A nanobody interface with a bacterial PIN domain nuclease

The binder covered a surface of helices and adjoining loops, where nonpolar side chains lay among charged and polar ones. This surface belonged to a bacterial PIN domain nuclease, a component of a toxin-antitoxin system. Binding was never measured, and all structures and outcomes described here were computed predictions.

Target sequence: MKLLLDTHALLWWLDGDERLPEPCRELIGGEGNIVLVSAASAWEITTKARLGKLPGAVAVAADFRKCLATQDFTPLAISLDHAVRAGNLPGPHRDPFDRMLIAQSQAEGVPLISNETLFDQYGIRRVW

Starting nanobody sequence: EVQLVESGGGLVQPGGSLRLSCAASGFNFKTIYSIHWVRRAPGKGEELVARVYNILDVTYYADSVKGRFTISADISKNTAYLQMNSLRVEDTAVYYCARGGLFSADGDSIDGLDHWGQGTLVTVSS

Structure prediction before any mutation:
């Protein structure tokens, strides 16, 4: 099945961090699963690394394409429809990167691997 | 079990070269981790010499070794190398390889290195 990673789930996977629960690890590492990583996560990581707001992610930001290739993760481009949907999302969530992930999960009909319970308000399938 | 094994140390004259190896085992090599070379000269503290990631083409070098030392990684062998050229007497030290996670490497810091090898002695003298 196809699944979309939120940015922290991606980083915790790459690091081997135990904050990523074992069921999520099994889905992400499962044969036959297609793991999508949004261009929004690339934008978030590179932006926060440049601003000093994501310590230790400088290496990922410097070679993001290779990070994805070595994990056999599939990049997900941001479409115009994704951008319009993200901008029009109702409710209080303000983070533009999170709004893009929600919008892409909706538009592509794929579950979002995320620990962020606020995303449940948008009717997406959140896995954690 | 995670293990790091250094090799390649020895006695060399000033201006000479040595190549150190750090073989890593017991790692999940699909995760991103860094291998650091840290040296301890007699009577001195630890100095981060160089850092490389097992997957990424991202490196760090201390100012004292830039242009003379080159670090690299061979993913297929899970091994990092330190090519040490134009060696000087002040390069004399015990050289350790050490592992960091994705977020433990920051500038010239050695904080957060969780696994260390036993060290290999490099002596540069006439």
């Amino acid at each position: 099945m196809k699944l979309l990673l939120d940015t922290h789930a991606l980083l915790w996977w790459l690091d081997g961090d135990e904050r990523l629960p074992e069921p999520c690890r099994e889905l992400i590492g499962g044969e036959g699963n297609i793991v999508l990583v949004s261009a929004a996560s690339a934008w978030e990581i590179t932006t926060k690394a440049r601003l000093g707001k994501l310590p230790g992610a400088v290496a990922v930001a410097a070679d993001f394409r290779k990070c994805l290739a070595t994990q056999d993760f599939t990049p997900l481009a941001i479409s115009l429809d994704h951008a319009v949907r993200a901008g029009n999302l109702p409710g209080p969530h303000r983070d533009p990167f999170d709004r893009m992930l929600i919008a892409q999960s909706q538009a592509e009909g794929v579950p979002l691997i995320s620990n962020e319970t606020l995303f449940d308000q948008y009717g997406i399938r959140r896995v954690w | 079990e995670v293990q790091l094994v250094e090799s390649g140390g020895g006695l060399v004259q000033p201006g000479g070269s040595l190549r150190l190896s750090c073989a890593a085992s017991g790692f999940n090599f699909k995760t991103i981790y860094s291998i650091h070379w840290v040296r301890r000269a007699p009577g001195k503290g630890e100095e981060l010499v160089a850092r490389v990631y097992n997957i990424l083409d991202v490196t760090y070098y201390a100012d004292s070794v830039k242009g003379r030392f080159t670090i690299s990684a061979d993913i297929s062998k899970n091994t990092a190398y330190l090519q040490m050229n134009s060696l000087r007497v002040e390069d004399t030290a015990v050289y350790y390889c050490a592992r960091g996670g994705l977020f433990s490497a920051d500038g010239d810091s050695i904080d957060g290195l969780d696994h260390w090898g036993q060290g290999t002695l490099v002596t540069v003298s006439s």

Residues were numbered sequentially along each chain, not by an antibody scheme. In the starting design, CDR1 lay against target Leu14, Asp15, Cys67 and Gln71, while CDR2 followed the target from Ala59 to Thr70. CDR3 covered target Leu11, Asp15, Gly56 and Val60. Each step introduced one or more changes into the template, meaning the best binder up to that point.

1. Binder Ile32 in CDR1, which rested against target Leu14 and Cys67 and shared a backbone hydrogen bond with Leu14, was changed to Leu. The calculation strongly disfavored this change. No reliable complex emerged, and the template was retained. Since the two side chains are alike in size and hydrophobicity, the site probably depended on the β-branched shape of isoleucine.

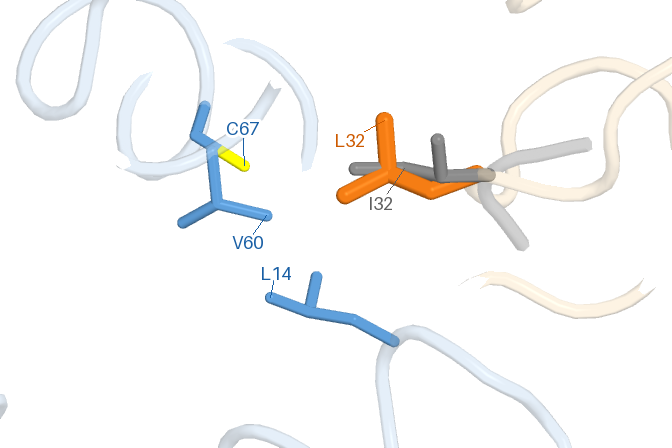
Binder Ile32 to Leu, with the old side chain in gray, the new one in orange, and target Leu14, Val60 and Cys67 in blue. Throughout, dashed lines are the polar contacts of just the one model drawn; some don't hold up in repeat predictions, and the text doesn't count them.

2. Binder Thr31, a CDR1 residue in contact with target Asp15, was changed to Tyr. Predicted affinity was about the same, so the template kept Thr31. The tyrosine touched target Asp15 and Gly16 and formed a hydrogen bond with Arg25. There appeared to be room for a ring here, although its added contacts brought no computed benefit.

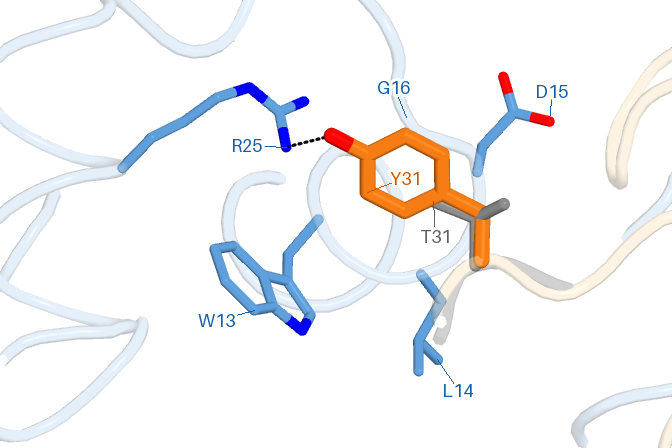
Binder Thr31 to Tyr, beside target Asp15, Gly16 and Arg25.

3. This step combined Lys30 to Gln in CDR1 with Phe103 to Lys in CDR3. Binder Lys30 had made a backbone hydrogen bond to target Gln71, and Phe103 had lain against target Leu11, Asp15 and Gly56. The pair was predicted to impair binding severely and was discarded. The binder could not be placed with confidence. Replacing a ring with a charge beside target Leu11 was a plausible cause, but the two changes were not separated.

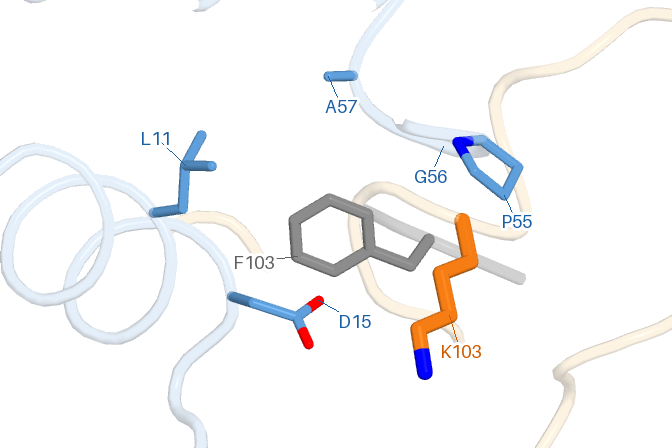
Binder Phe103 to Lys, near target Leu11, Asp15 and Gly56.

4. Leu56 to Asp and Val58 to Ile in CDR2 accompanied Leu102 to Gln in CDR3. Binder Leu56 had contacted target Ala59, Asp63 and Cys67, and binder Val58 had grazed target Ala59 and Ala62. Leu102 had touched target Val60 and Asp15, with a backbone hydrogen bond to the latter. Predicted affinity was far lower, and the template stood. No dependable binding mode was found. Both leucines had given way to polar residues, and the new aspartate may also have been repelled by target Asp63.

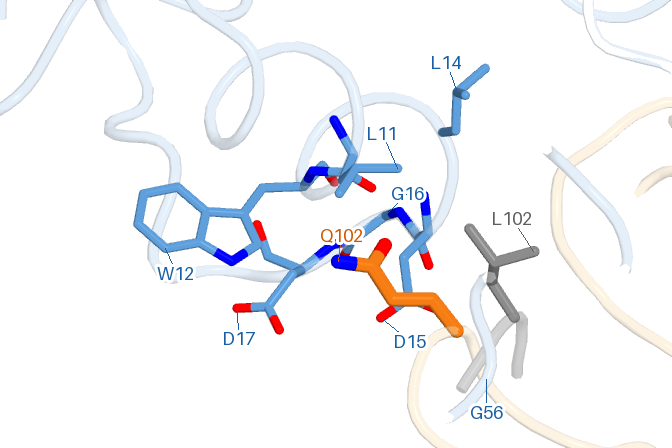
Binder Leu102 to Gln, with the variant laid onto the earlier design's pose, near target Leu14, Asp15 and Gly56.

5. Binder Gly101 in CDR3, in only marginal contact with target Asp15, was changed to Arg. The calculation favored the variant, which became the template. Arg101 formed a salt bridge with target Asp15 and hydrogen bonds to the backbone of Asp15 and Gly16, while binder Leu102 gained contact with target Leu14. The benefit probably came from the guanidinium group, which can pair with a carboxylate while donating hydrogen bonds to nearby carbonyls.

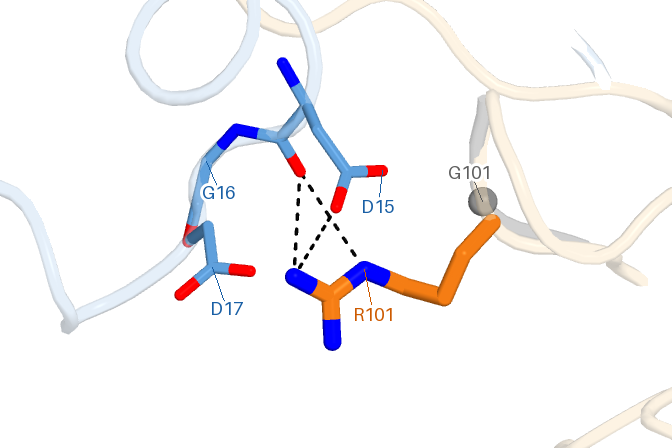
Binder Gly101 to Arg, beside target Asp15, Gly16 and Asp17.

6. Leu56 to Val was paired with Phe103 to Tyr. In the template, binder Leu56 had touched target Ala59 and Cys67, and Phe103 had touched target Leu11, Asp15, Gly56, Ala57 and Val60. Together the changes were predicted to improve binding, and both were carried forward. Val56 met target Ala59 and Asp63, and Tyr103 met target Leu11, Trp12, Asp15 and Pro55. Binder Leu102 also reached target Gly56, while binder Val58 lost contact with target Ala59. The loops may have settled into a closer fit, though neither change could be credited alone.

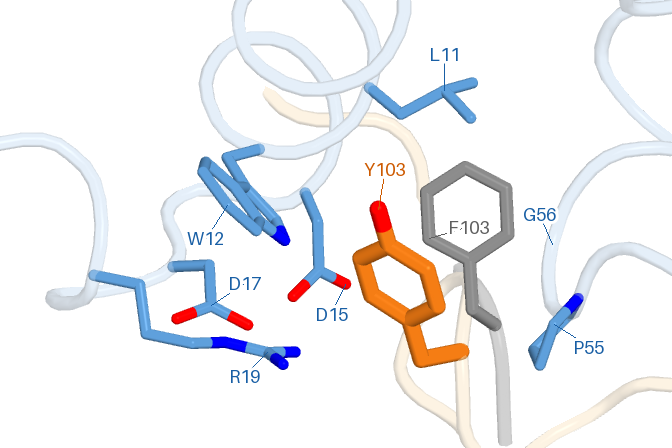
Binder Phe103 to Tyr, among target Leu11, Trp12, Asp15 and Pro55.

7. Binder Val58, which had brushed target Ala62, was changed to Ala, and Asp106 in CDR3, which had brushed the target's Pro55 and Val58, was changed to Gly. This combination was computed to be unfavorable and was not kept. Neither new residue held a persistent contact with the target. The loss of such faint contacts did not readily explain the result.

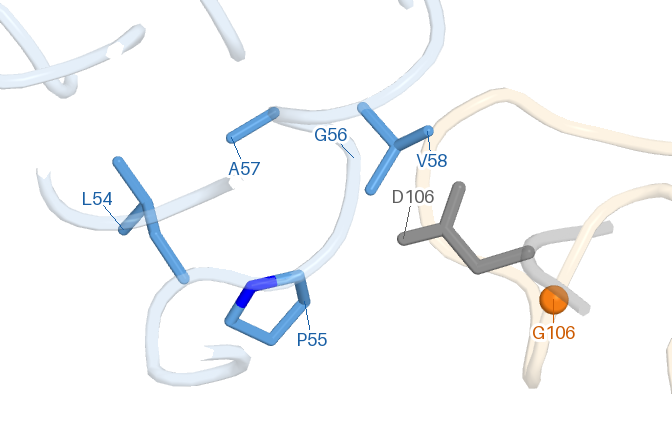
Binder Asp106 to Gly, near target Pro55, Gly56 and Val58.

8. CDR3 received Arg101 to Ser, Leu102 to Arg and Asp106 to Arg. Binder Arg101 had bonded to target Asp15 and Gly16, Leu102 had nestled among target Leu14, Asp15, Gly56 and Val60, and Asp106 had skimmed target Pro55 and Val58. The calculation heavily disfavored the set, leaving the template in place. The modelled complex was too uncertain to interpret. Removing the salt bridge and putting a charge into a largely nonpolar site could each have contributed.

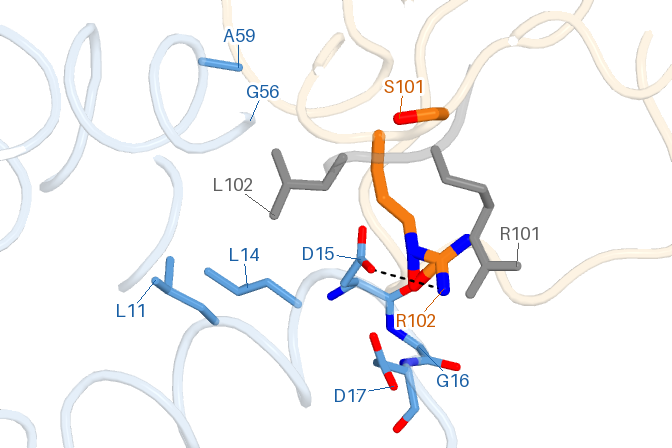
Binder Leu102 to Arg and Arg101 to Ser, with target Leu14, Asp15, Gly16 and Gly56.

9. Tyr53 to Met in CDR2 was made alongside Tyr103 to Val. Binder Tyr53 had leaned on target Ala59, and Tyr103 on target Leu11, Trp12, Asp15 and Pro55. Predicted affinity was lower, so both tyrosines stayed. Met53 scarcely reached target Ala59, and Val103 retained only target Pro55. Reduced packing at either position, or both, was the likely cause.

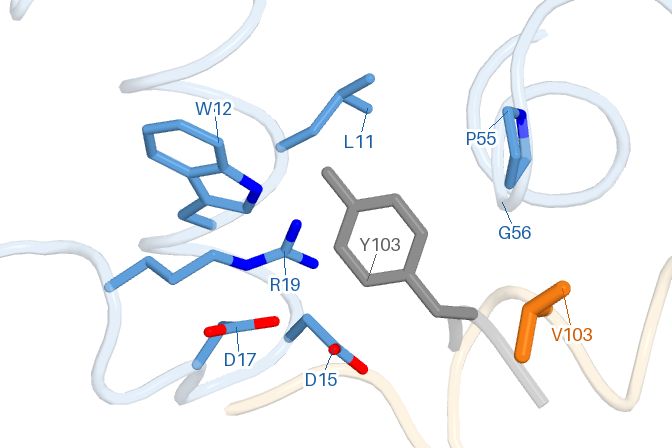
Binder Tyr103 to Val, with target Leu11, Trp12, Asp15 and Pro55.

10. The changes were Ile55 to Asp, Leu102 to His and Tyr103 to Phe. Binder Ile55 in CDR2 had touched target Thr70 and made a backbone hydrogen bond to Lys66. Leu102 and Tyr103 had together covered target Leu11, Trp12, Leu14, Asp15, Pro55, Gly56 and Val60. The variant was computed to be highly unfavorable and was set aside. It gave no trustworthy pose. Because earlier templates had accommodated Phe103, the polar replacements at 55 and 102 were the more likely causes.

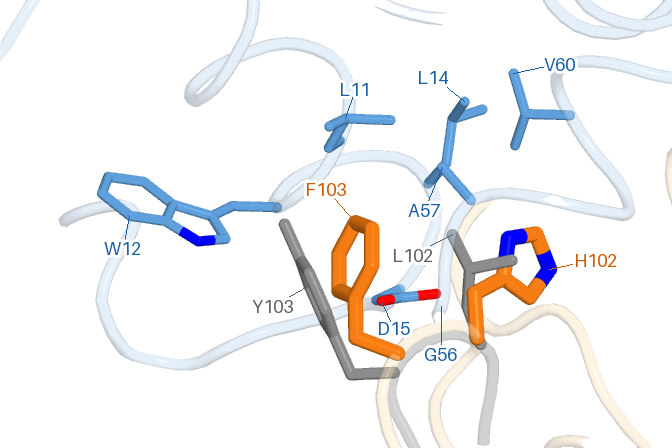
Binder Tyr103 to Phe and Leu102 to His, near target Leu11, Leu14, Asp15 and Val60.

11. Thr31 to Ser, Tyr53 to Trp and Arg101 to Ser were introduced together. Binder Thr31 had touched target Asp15, Tyr53 had touched target Ala59, and Arg101 had held the salt bridge to target Asp15. These changes were predicted to impair binding greatly, and none was retained. The binder's position was left uncertain. Loss of the arginine probably mattered, but the starting design had formed a modelled complex without it, so the bulkier tryptophan or either serine may have added a cost.

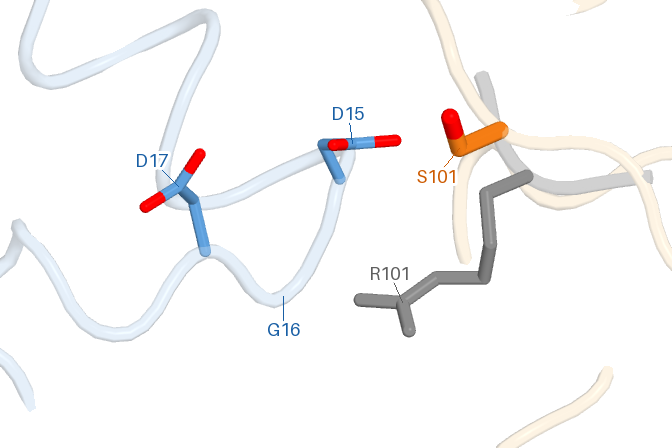
Binder Arg101 to Ser, beside target Asp15, Gly16 and Asp17.

12. Within CDR3, this step combined Gly100 to Ala, Tyr103 to Leu and Asp106 to Gly. Binder Gly100 had made no lasting target contact, Tyr103 had covered target Leu11, Trp12, Asp15 and Pro55, and Asp106 had grazed target Pro55 and Val58. Predicted affinity was higher, and all three changes entered the template. Leu103 lay against target Leu11 and Asp15 and gained a backbone hydrogen bond to Asp15, while Ala100 and Gly106 had no stable target contacts. Leucine may have let the backbone approach more closely, and alanine may have stiffened the loop, but their contributions were not isolated.

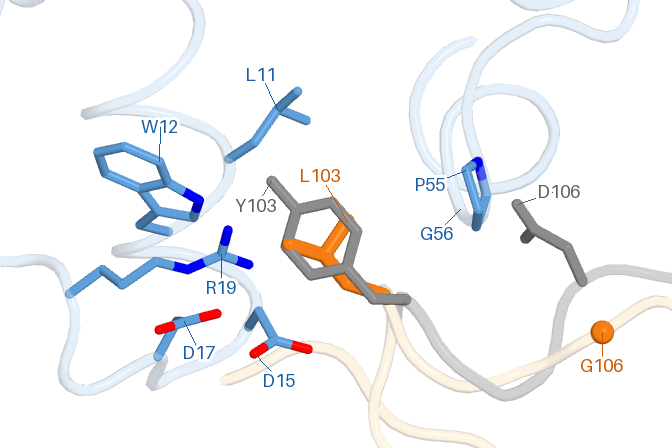
Binder Tyr103 to Leu and Asp106 to Gly, with target Leu11, Trp12, Asp15 and Pro55.

13. Ile32 to Glu was combined with Val58 to Tyr. Binder Ile32 had sat against target Leu14 and Cys67, whereas binder Val58 had only just reached target Ala62. The calculation strongly disfavored the pair, and the template was unchanged. No credible complex was obtained. A carboxylate would be expected to suit the nonpolar site at 32 poorly, although the large ring at 58 could also have interfered.

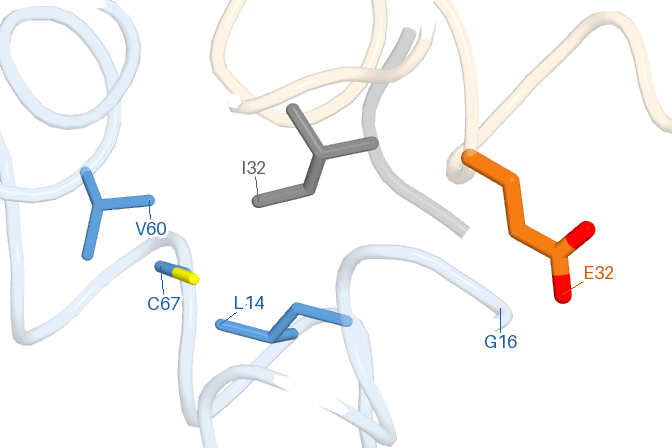
Binder Ile32 to Glu, near target Leu14, Val60 and Cys67.

14. Binder Arg101, which had engaged the side chain of target Asp15 and the backbone of Asp15 and Gly16, was changed to Leu. This was computed to be unfavorable, and the arginine stayed. Leu101 made only glancing contact with target Asp15, with no salt bridge or hydrogen bonds. Together with step 5, this suggested that the position rewarded arginine's polar interactions more than bulk alone.

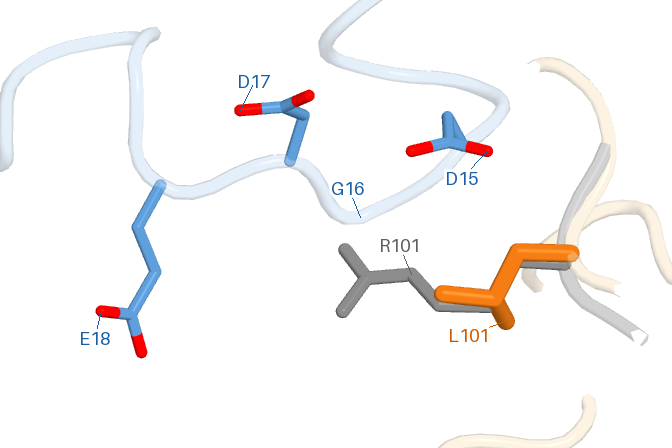
Binder Arg101 to Leu, beside target Asp15, Gly16, Asp17 and Glu18.

15. Binder Gly106, which had no regular contact with the target, was changed back to Asp. The calculation was essentially indifferent, and the template kept glycine. Asp106 likewise stayed clear of the target. By inference, the loss in step 7 owed more to binder Val58 to Ala, and the gain in step 12 more to the changes at 100 or 103.

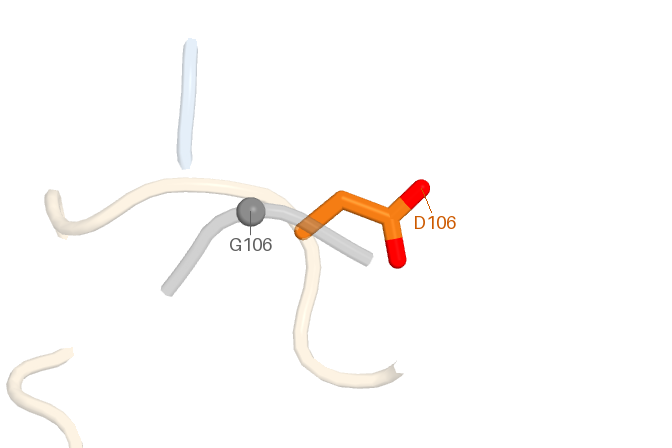
Binder Gly106 to Asp, with no target residue close enough to be drawn.

16. Binder Val56, resting on target Ala59, was changed to Ile. The change was predicted to impair binding and was not adopted. Ile56 kept target Ala59 and also reached Cys67, so lost contacts did not account for the result. Leucine had also reached Cys67 before step 6, and the longer side chains may have fitted less comfortably against this helical surface.

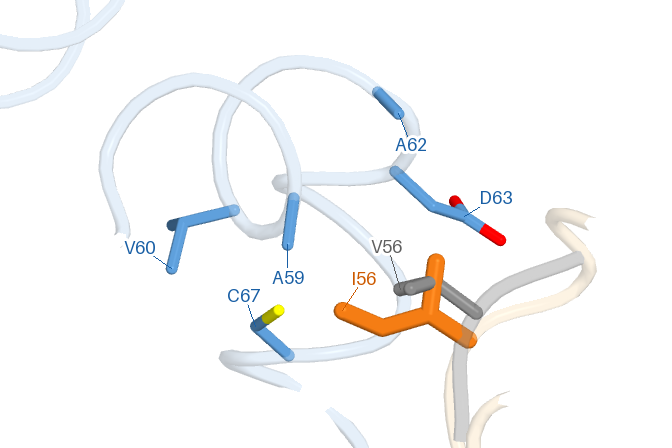
Binder Val56 to Ile, with target Ala59, Asp63 and Cys67.

17. CDR1 received Lys30 to His, Thr31 to Asn and Ile32 to Asp. The old residues had contacted, respectively, target Gln71, Asp15, and the Leu14 and Cys67 pair. Predicted affinity was much lower, and the template was retained. No convincing placement was found. A charge at 32 was the likeliest cause, given that position's sensitivity in step 1, but the other changes could not be excluded.

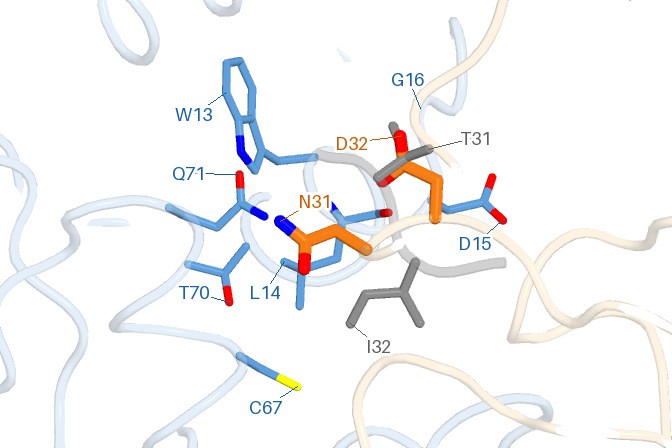
Binder Ile32 to Asp and Thr31 to Asn, with the variant laid onto the earlier design's pose, near target Leu14, Asp15 and Cys67.

The best design in the series was the template from step 12, which differed from the start by Leu56 to Val, Gly100 to Ala, Gly101 to Arg and Tyr-free CDR3 replacements of Phe103 to Leu and Asp106 to Gly. The calculation favored it over the start by a wide margin and modelled its interface with confidence.

Final nanobody sequence: EVQLVESGGGLVQPGGSLRLSCAASGFNFKTIYSIHWVRRAPGKGEELVARVYNIVDVTYYADSVKGRFTISADISKNTAYLQMNSLRVEDTAVYYCARARLLSAGGDSIDGLDHWGQGTLVTVSS

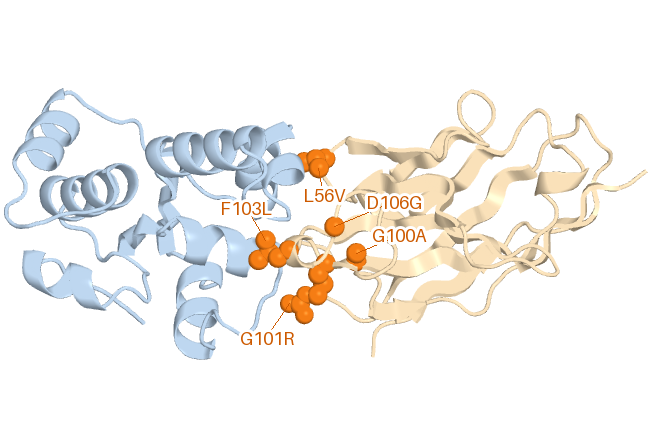
The whole final complex, with the target in pale blue, the binder in pale orange and the side chains that differ from the start as orange spheres.

Overall, the predictions favored a binder that surrounded target Asp15 with hydrogen bonds and a complementary charge while covering the nonpolar residues nearby. In CDR3, this meant arginine at 101 in preference to glycine or leucine, leucine at 102, and a sizeable hydrophobic residue at 103, where leucine featured in the best combination. In CDR1, it meant isoleucine at 32, against target Leu14 and Cys67, where even leucine was strongly disfavored. In CDR2, valine was preferred to isoleucine at 56. Support for keeping binder Tyr53, Ile55 and Val58, like that for Leu102, came only from combined changes. Position 31 accepted tyrosine, and 106 accepted glycine or aspartate. The predictions argued most consistently against polar or charged replacements for the hydrophobic residues at binder positions 32, 55, 56 and 102, and against lysine at 103, since every combination containing one was strongly disfavored.